Scientist: The target is 8-oxo-dGTP diphosphatase from Planctomycetota: MNKELPPEPLEVAVAAILENHARPDGEKPRILAAWRPKGAIRGGVWEFPGGKIEENETPSQAAVRETREELGIDIEIIEPIAINEDIDHSQPREKHVRVHLLLARSIDGDPTISERPWKWIPLEELADHPWPRANTRLNEALKSFLSNTTE

The starting nanobody, numbered sequentially, is: QVQLVESGGGLVQAGGSLRLSCAASGSLSGILLMGWYRQAPGKERELVAAINRSGSTNYADSVKGRFTISRDNAKNTVYLQMNSLKPEDTAVYYCNFFEITLRGGRYYQYDYWGKGTPVTVSS

Colleague: All structures and binding outcomes here are computed predictions, and none has been measured.

Scientist: The binder's Ile100, in CDR3, rests against the target's Leu18 and Pro29. Give me a call on I100V: keep, cut, or indifferent?

Colleague: Keep; predicted binding improves greatly, and this variant becomes the parent. Val100 meets the target's Leu146 instead, and the binder's Arg53 gains hydrogen bonds to the target backbone at Phe145 and Asn148. The shorter side chain may let the binder settle more snugly.

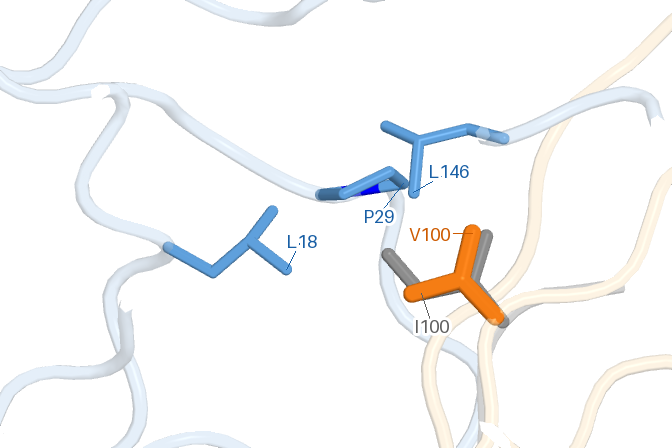
I100V near target Leu18, Pro29 and Leu146, with the old side chain gray, the new one orange and target residues blue. Each close-up shows one of several predicted models, with close polar atoms joined by dashes; some don't hold up in repeat predictions, and the text doesn't count them.

Scientist: Phe98 in CDR3 touches the target's Leu18, Asn20, Ile78 and Arg105. Is binding worse or better with F98Y?

Colleague: Worse, in the prediction. Tyr98 loses the Asn20 contact, and the binder's Tyr37 loses its hydrogen bond to target Glu76. The added hydroxyl probably fits poorly in this partly greasy site.

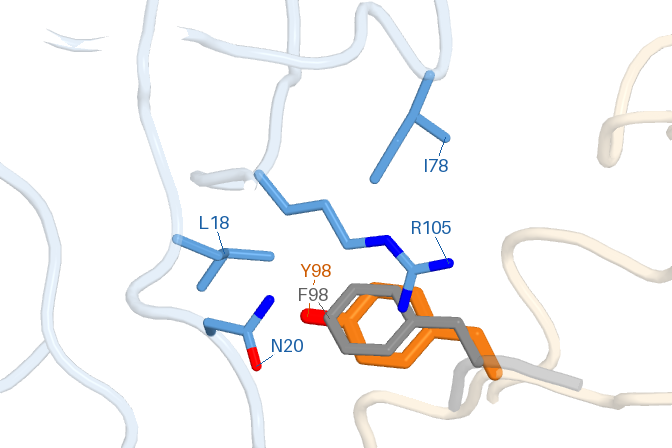
F98Y with target Leu18, Asn20, Ile78 and Arg105.

Scientist: Leu32 in CDR1 lies against the target's Leu103 and Leu146. Predict the effect of L32R on complex formation.

Colleague: It is predicted to be disfavoured. Arg32 hydrogen-bonds to the target backbone but leaves Leu103, while the binder's Arg53 and Ser54 lose their bonds to target Phe145 and Glu79. A long, charged side chain seems ill suited to this hydrophobic patch.

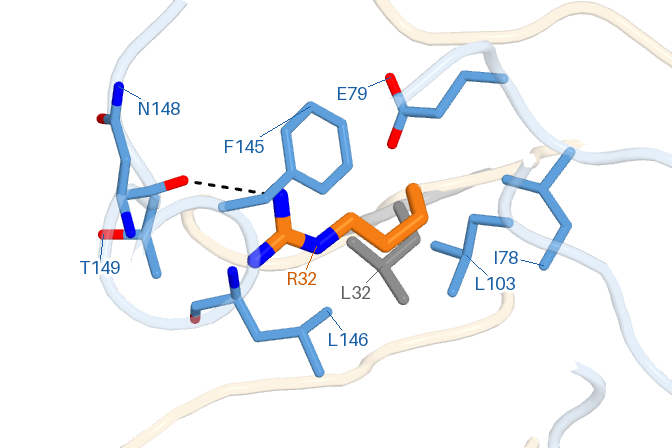
L32R with target Leu103, Phe145, Leu146 and Asn148.

Scientist: Leu28 in CDR1 has no steady contact, while Asp111 in CDR3 forms a salt bridge with target Arg105. Does L28I+D111N strengthen binding?

Colleague: Yes, predicted binding strengthens, and both mutations join the parent. Ile28 makes no steady contact either. Asn111 hydrogen-bonds to the target's Arg105 and Asn20, and keeps a backbone bond to Asp25. An amide's ability to both donate and accept may help, though neither mutation is tested alone.

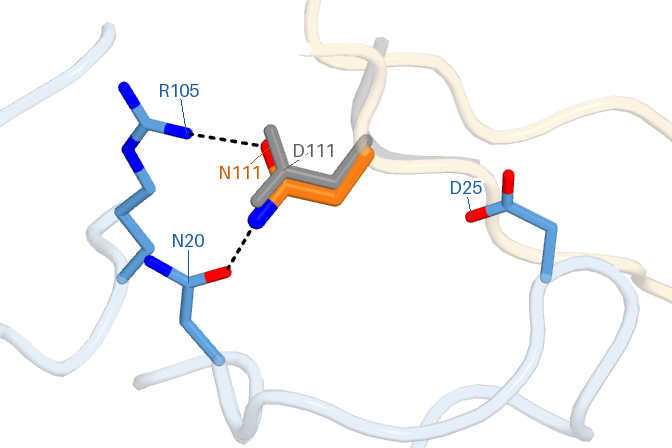
D111N with target Asn20, Asp25 and Arg105.

Scientist: Thr101 in CDR3 only grazes the target's Thr149. Which binds more tightly, the T101I variant or the parent?

Colleague: Neither; their predictions look equivalent, so the parent stays. Ile101 finds no lasting partner, suggesting the extra hydrophobic bulk has nothing to bury against.

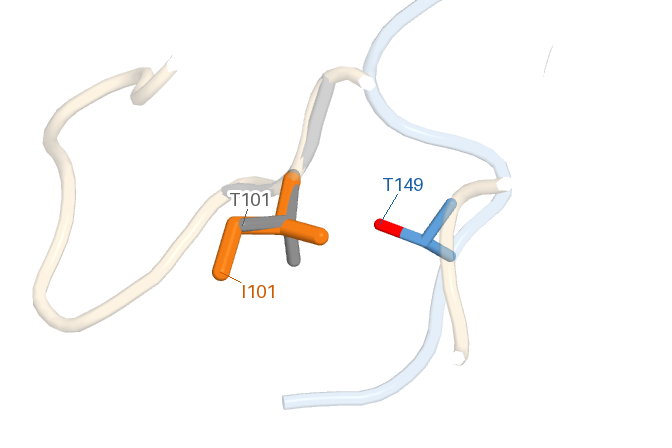
T101I with target Thr149.

Scientist: Gly30 in CDR1 brushes target Thr149, and Arg53 in CDR2 leans on target Phe145 and bonds to its backbone. I'm worried G30P+R53Y might wreck binding. Should I be?

Colleague: Yes, binding is predicted to worsen sharply. The binder shifts, and neither new residue holds onto the target. Losing arginine's bond could be responsible, but so could proline stiffening the loop.

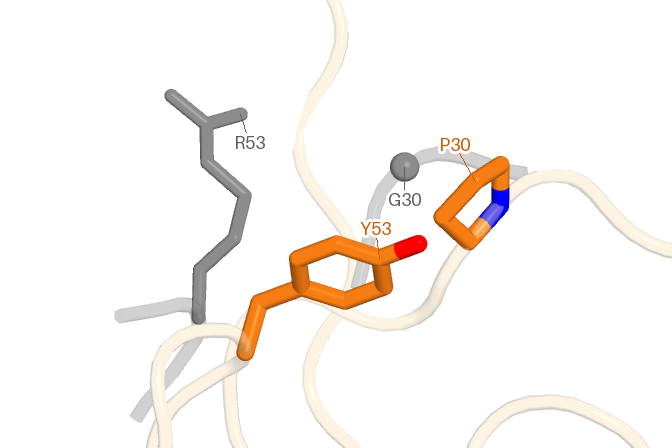
G30P+R53Y, with the old binder laid onto the new pose and no target residue close enough to draw.

Scientist: What about changing only Arg53, with its hold on target Phe145? Is R53W a keep, a cut, or indifferent?

Colleague: Cut; predicted binding falls steeply. The binder adopts a different pose, with no steady contact from Trp53. A bulky ring apparently cannot replace arginine's flexible reach to a backbone carbonyl.

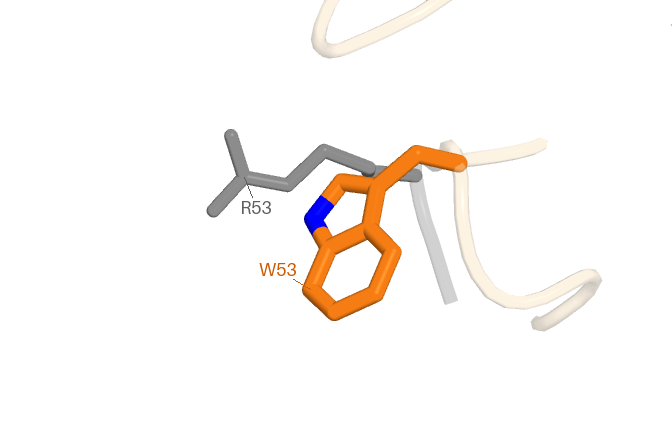
R53W, with the old binder laid onto the new pose and no target residue close enough to draw.

Scientist: Ser54 in CDR2 hydrogen-bonds to the target's Glu79. Is binding worse or better with S54D?

Colleague: Much worse, as modelled. The binder sits differently, and Asp54 has no stable partner. Replacing a hydrogen-bond donor with a negative charge beside a glutamate likely causes repulsion.

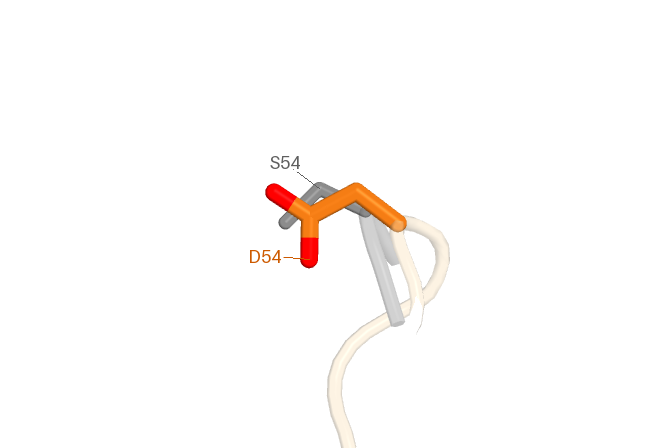
S54D, with the old binder laid onto the new pose and no target residue close enough to draw.

Scientist: In CDR3, Thr101 skims target Thr149, and Tyr110 lies over target Asp25 and Gly26. How does T101V+Y110L affect complex formation?

Colleague: It is predicted to be strongly disfavoured. Val101 has no steady contact, Leu110 only skims the target loop, and the binder's Arg53 and Ser54 lose their hydrogen bonds. Since T101I is tolerated, I suspect the loss of the flat tyrosine ring, but this pair cannot settle that.

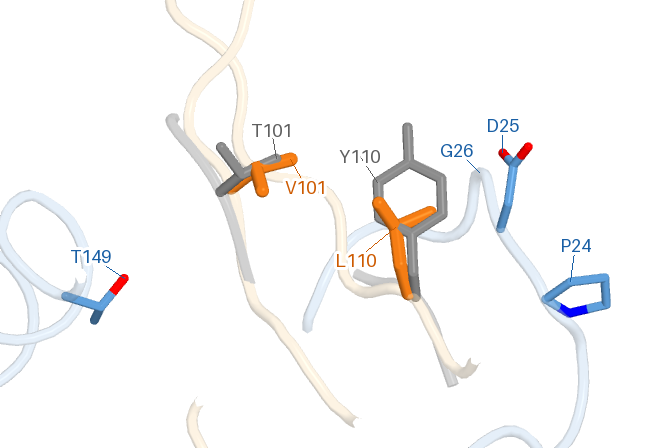
T101V+Y110L with target Pro24, Asp25, Gly26 and Thr149.

Scientist: Arg53 holds target Phe145. Tyr107 in CDR3 nestles among the target's Pro29, Leu123, Glu124, Leu146 and Ser147, hydrogen-bonding to Glu124 and the Lys143 backbone. Does R53I+Y107L strengthen binding?

Colleague: No, predicted binding gets far weaker. Ile53 touches target Glu79 instead of Phe145, and Leu107 retains only Pro29 and Leu146. Both lose their hydrogen bonds, so either could account for the drop.

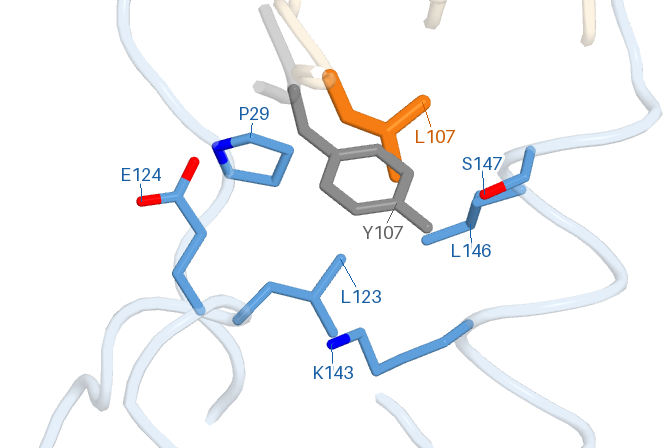
Y107L with target Pro29, Leu123, Glu124, Lys143, Leu146 and Ser147.

Scientist: Ser29 in CDR1 lightly touches target Thr149 and Thr150, and Tyr112 in CDR3 grazes target Asp25. Which binds more tightly, S29Q+Y112Q or the parent?

Colleague: Neither; they are predicted to be about equal, and the parent stays. Gln29 has no steady contact, while Gln112 hydrogen-bonds to Asp25. That bond may add little because water competes for it at the interface's edge.

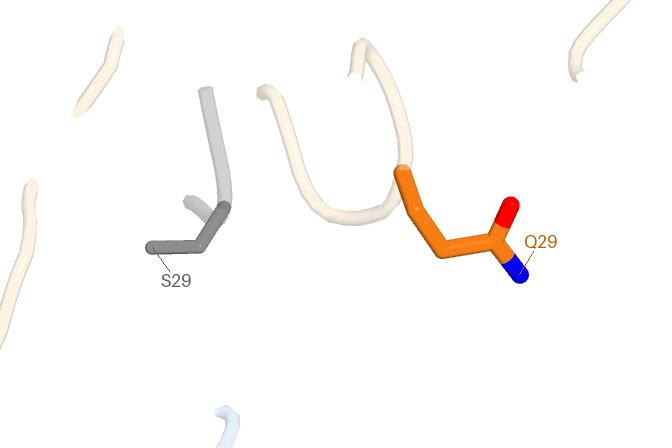
S29Q, with the old binder laid onto the new pose and no target residue close enough to draw.

Scientist: Back to Tyr107, in its pocket between target Pro29 and Leu146. Should I worry that Y107W might wreck binding?

Colleague: No, it seems to leave predicted binding alone, so the parent stands. Trp107 loses the bonds to target Glu124 and Lys143 but still touches Pro29, Leu123, Leu146 and Ser147. Its broad ring may compensate.

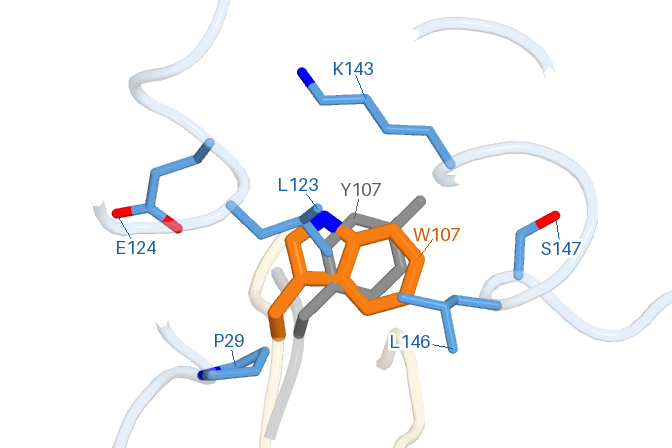
Y107W with target Pro29, Leu123, Glu124, Lys143, Leu146 and Ser147.

Scientist: Y107F removes the hydroxyl that reaches the target's Lys143 backbone. Keep, cut, or indifferent?

Colleague: Indifferent; predicted binding is flat, and the parent keeps tyrosine. Phe107 loses that bond but preserves the pocket contacts and its backbone bond to target Glu124. The ring appears to matter more than the hydroxyl.

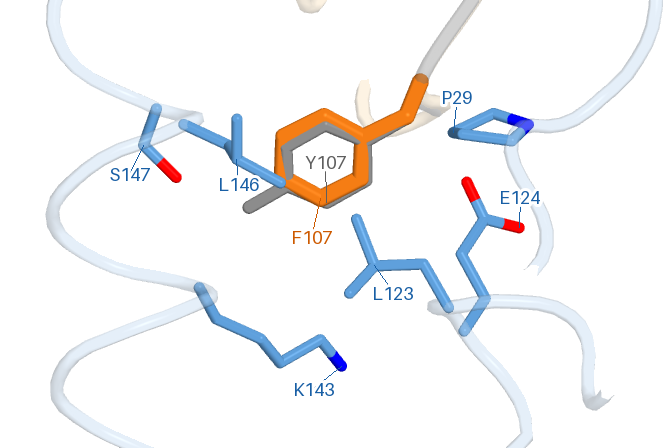
Y107F with target Pro29, Leu123, Glu124, Lys143, Leu146 and Ser147.

Scientist: Take Leu32 again, against target Leu103 and Leu146. Is binding worse or better with L32M?

Colleague: Far worse, by prediction. Met32 keeps both contacts and adds target Phe145, but the binder's Arg53 loses Phe145, and Ser54 loses target Glu79. Like arginine here, the longer side chain may displace CDR2, so hydrophobicity alone seems insufficient.

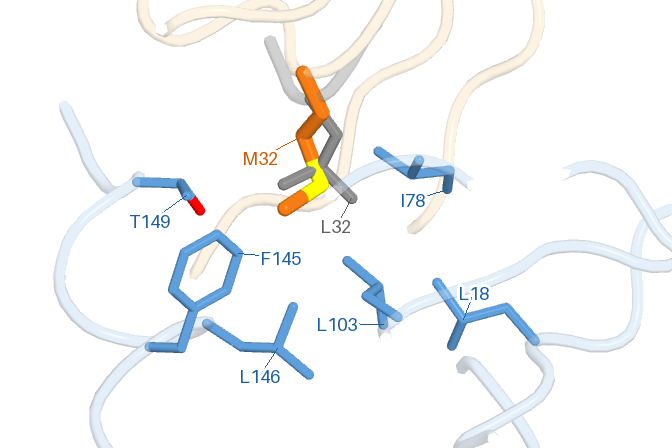
L32M with target Leu103, Phe145 and Leu146.

Scientist: Ser54 bonds to target Glu79 through its hydroxyl. What do you predict for complex formation with S54T?

Colleague: It is predicted to be disfavoured. Thr54 makes only slight contact with Glu79, and the binder's Arg53 trades its bond to target Phe145 for a salt bridge with Glu79. The extra methyl may spoil the hydroxyl's alignment.

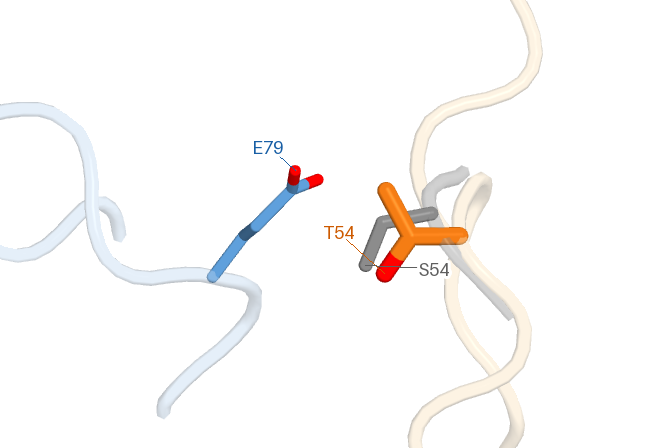
S54T with target Glu79.

Scientist: Which design comes out best overall?

Colleague: The one carrying L28I+I100V+D111N, predicted to bind far better than the start, with a confidently modelled interface: QVQLVESGGGLVQAGGSLRLSCAASGSISGILLMGWYRQAPGKERELVAAINRSGSTNYADSVKGRFTISRDNAKNTVYLQMNSLKPEDTAVYYCNFFEVTLRGGRYYQYNYWGKGTPVTVSS

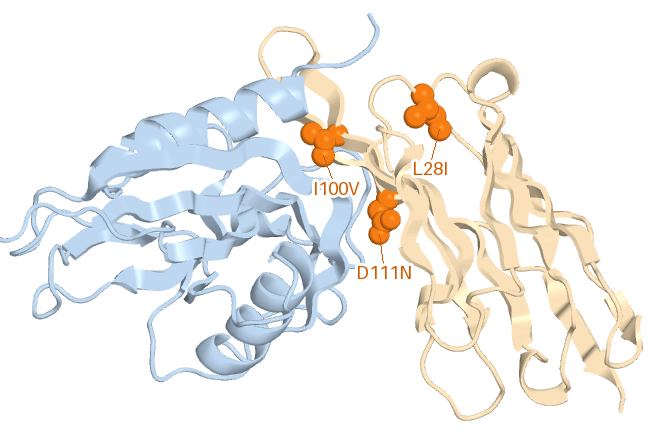
The final complex, with the target pale blue, the binder pale orange and side chains that differ from the start as orange spheres.

Scientist: So what does this target want from a binder?

Colleague: The predictions favour closely fitted hydrophobic residues: the binder's Leu32 against target Leu103 and Leu146, Phe98 against Leu18 and Ile78, and the small Val100 against Leu146. Binder position 107 accepts any of the three aromatic rings tried, and Tyr110 is probably worth keeping over the target's Asp25 and Gly26.

Around these, they favour precise hydrogen bonds, from the binder's Arg53 to the target's Phe145 backbone, Ser54 to Glu79, and Asn111 to Asn20 and Arg105. Binder positions 29, 101 and 112 look more forgiving. The predictions argue against longer side chains at 32, a bulky ring at 53, an acid or branch at 54, and a hydroxyl at 98. Even a substitution that adds contacts can be predicted to weaken binding when its neighbours lose theirs.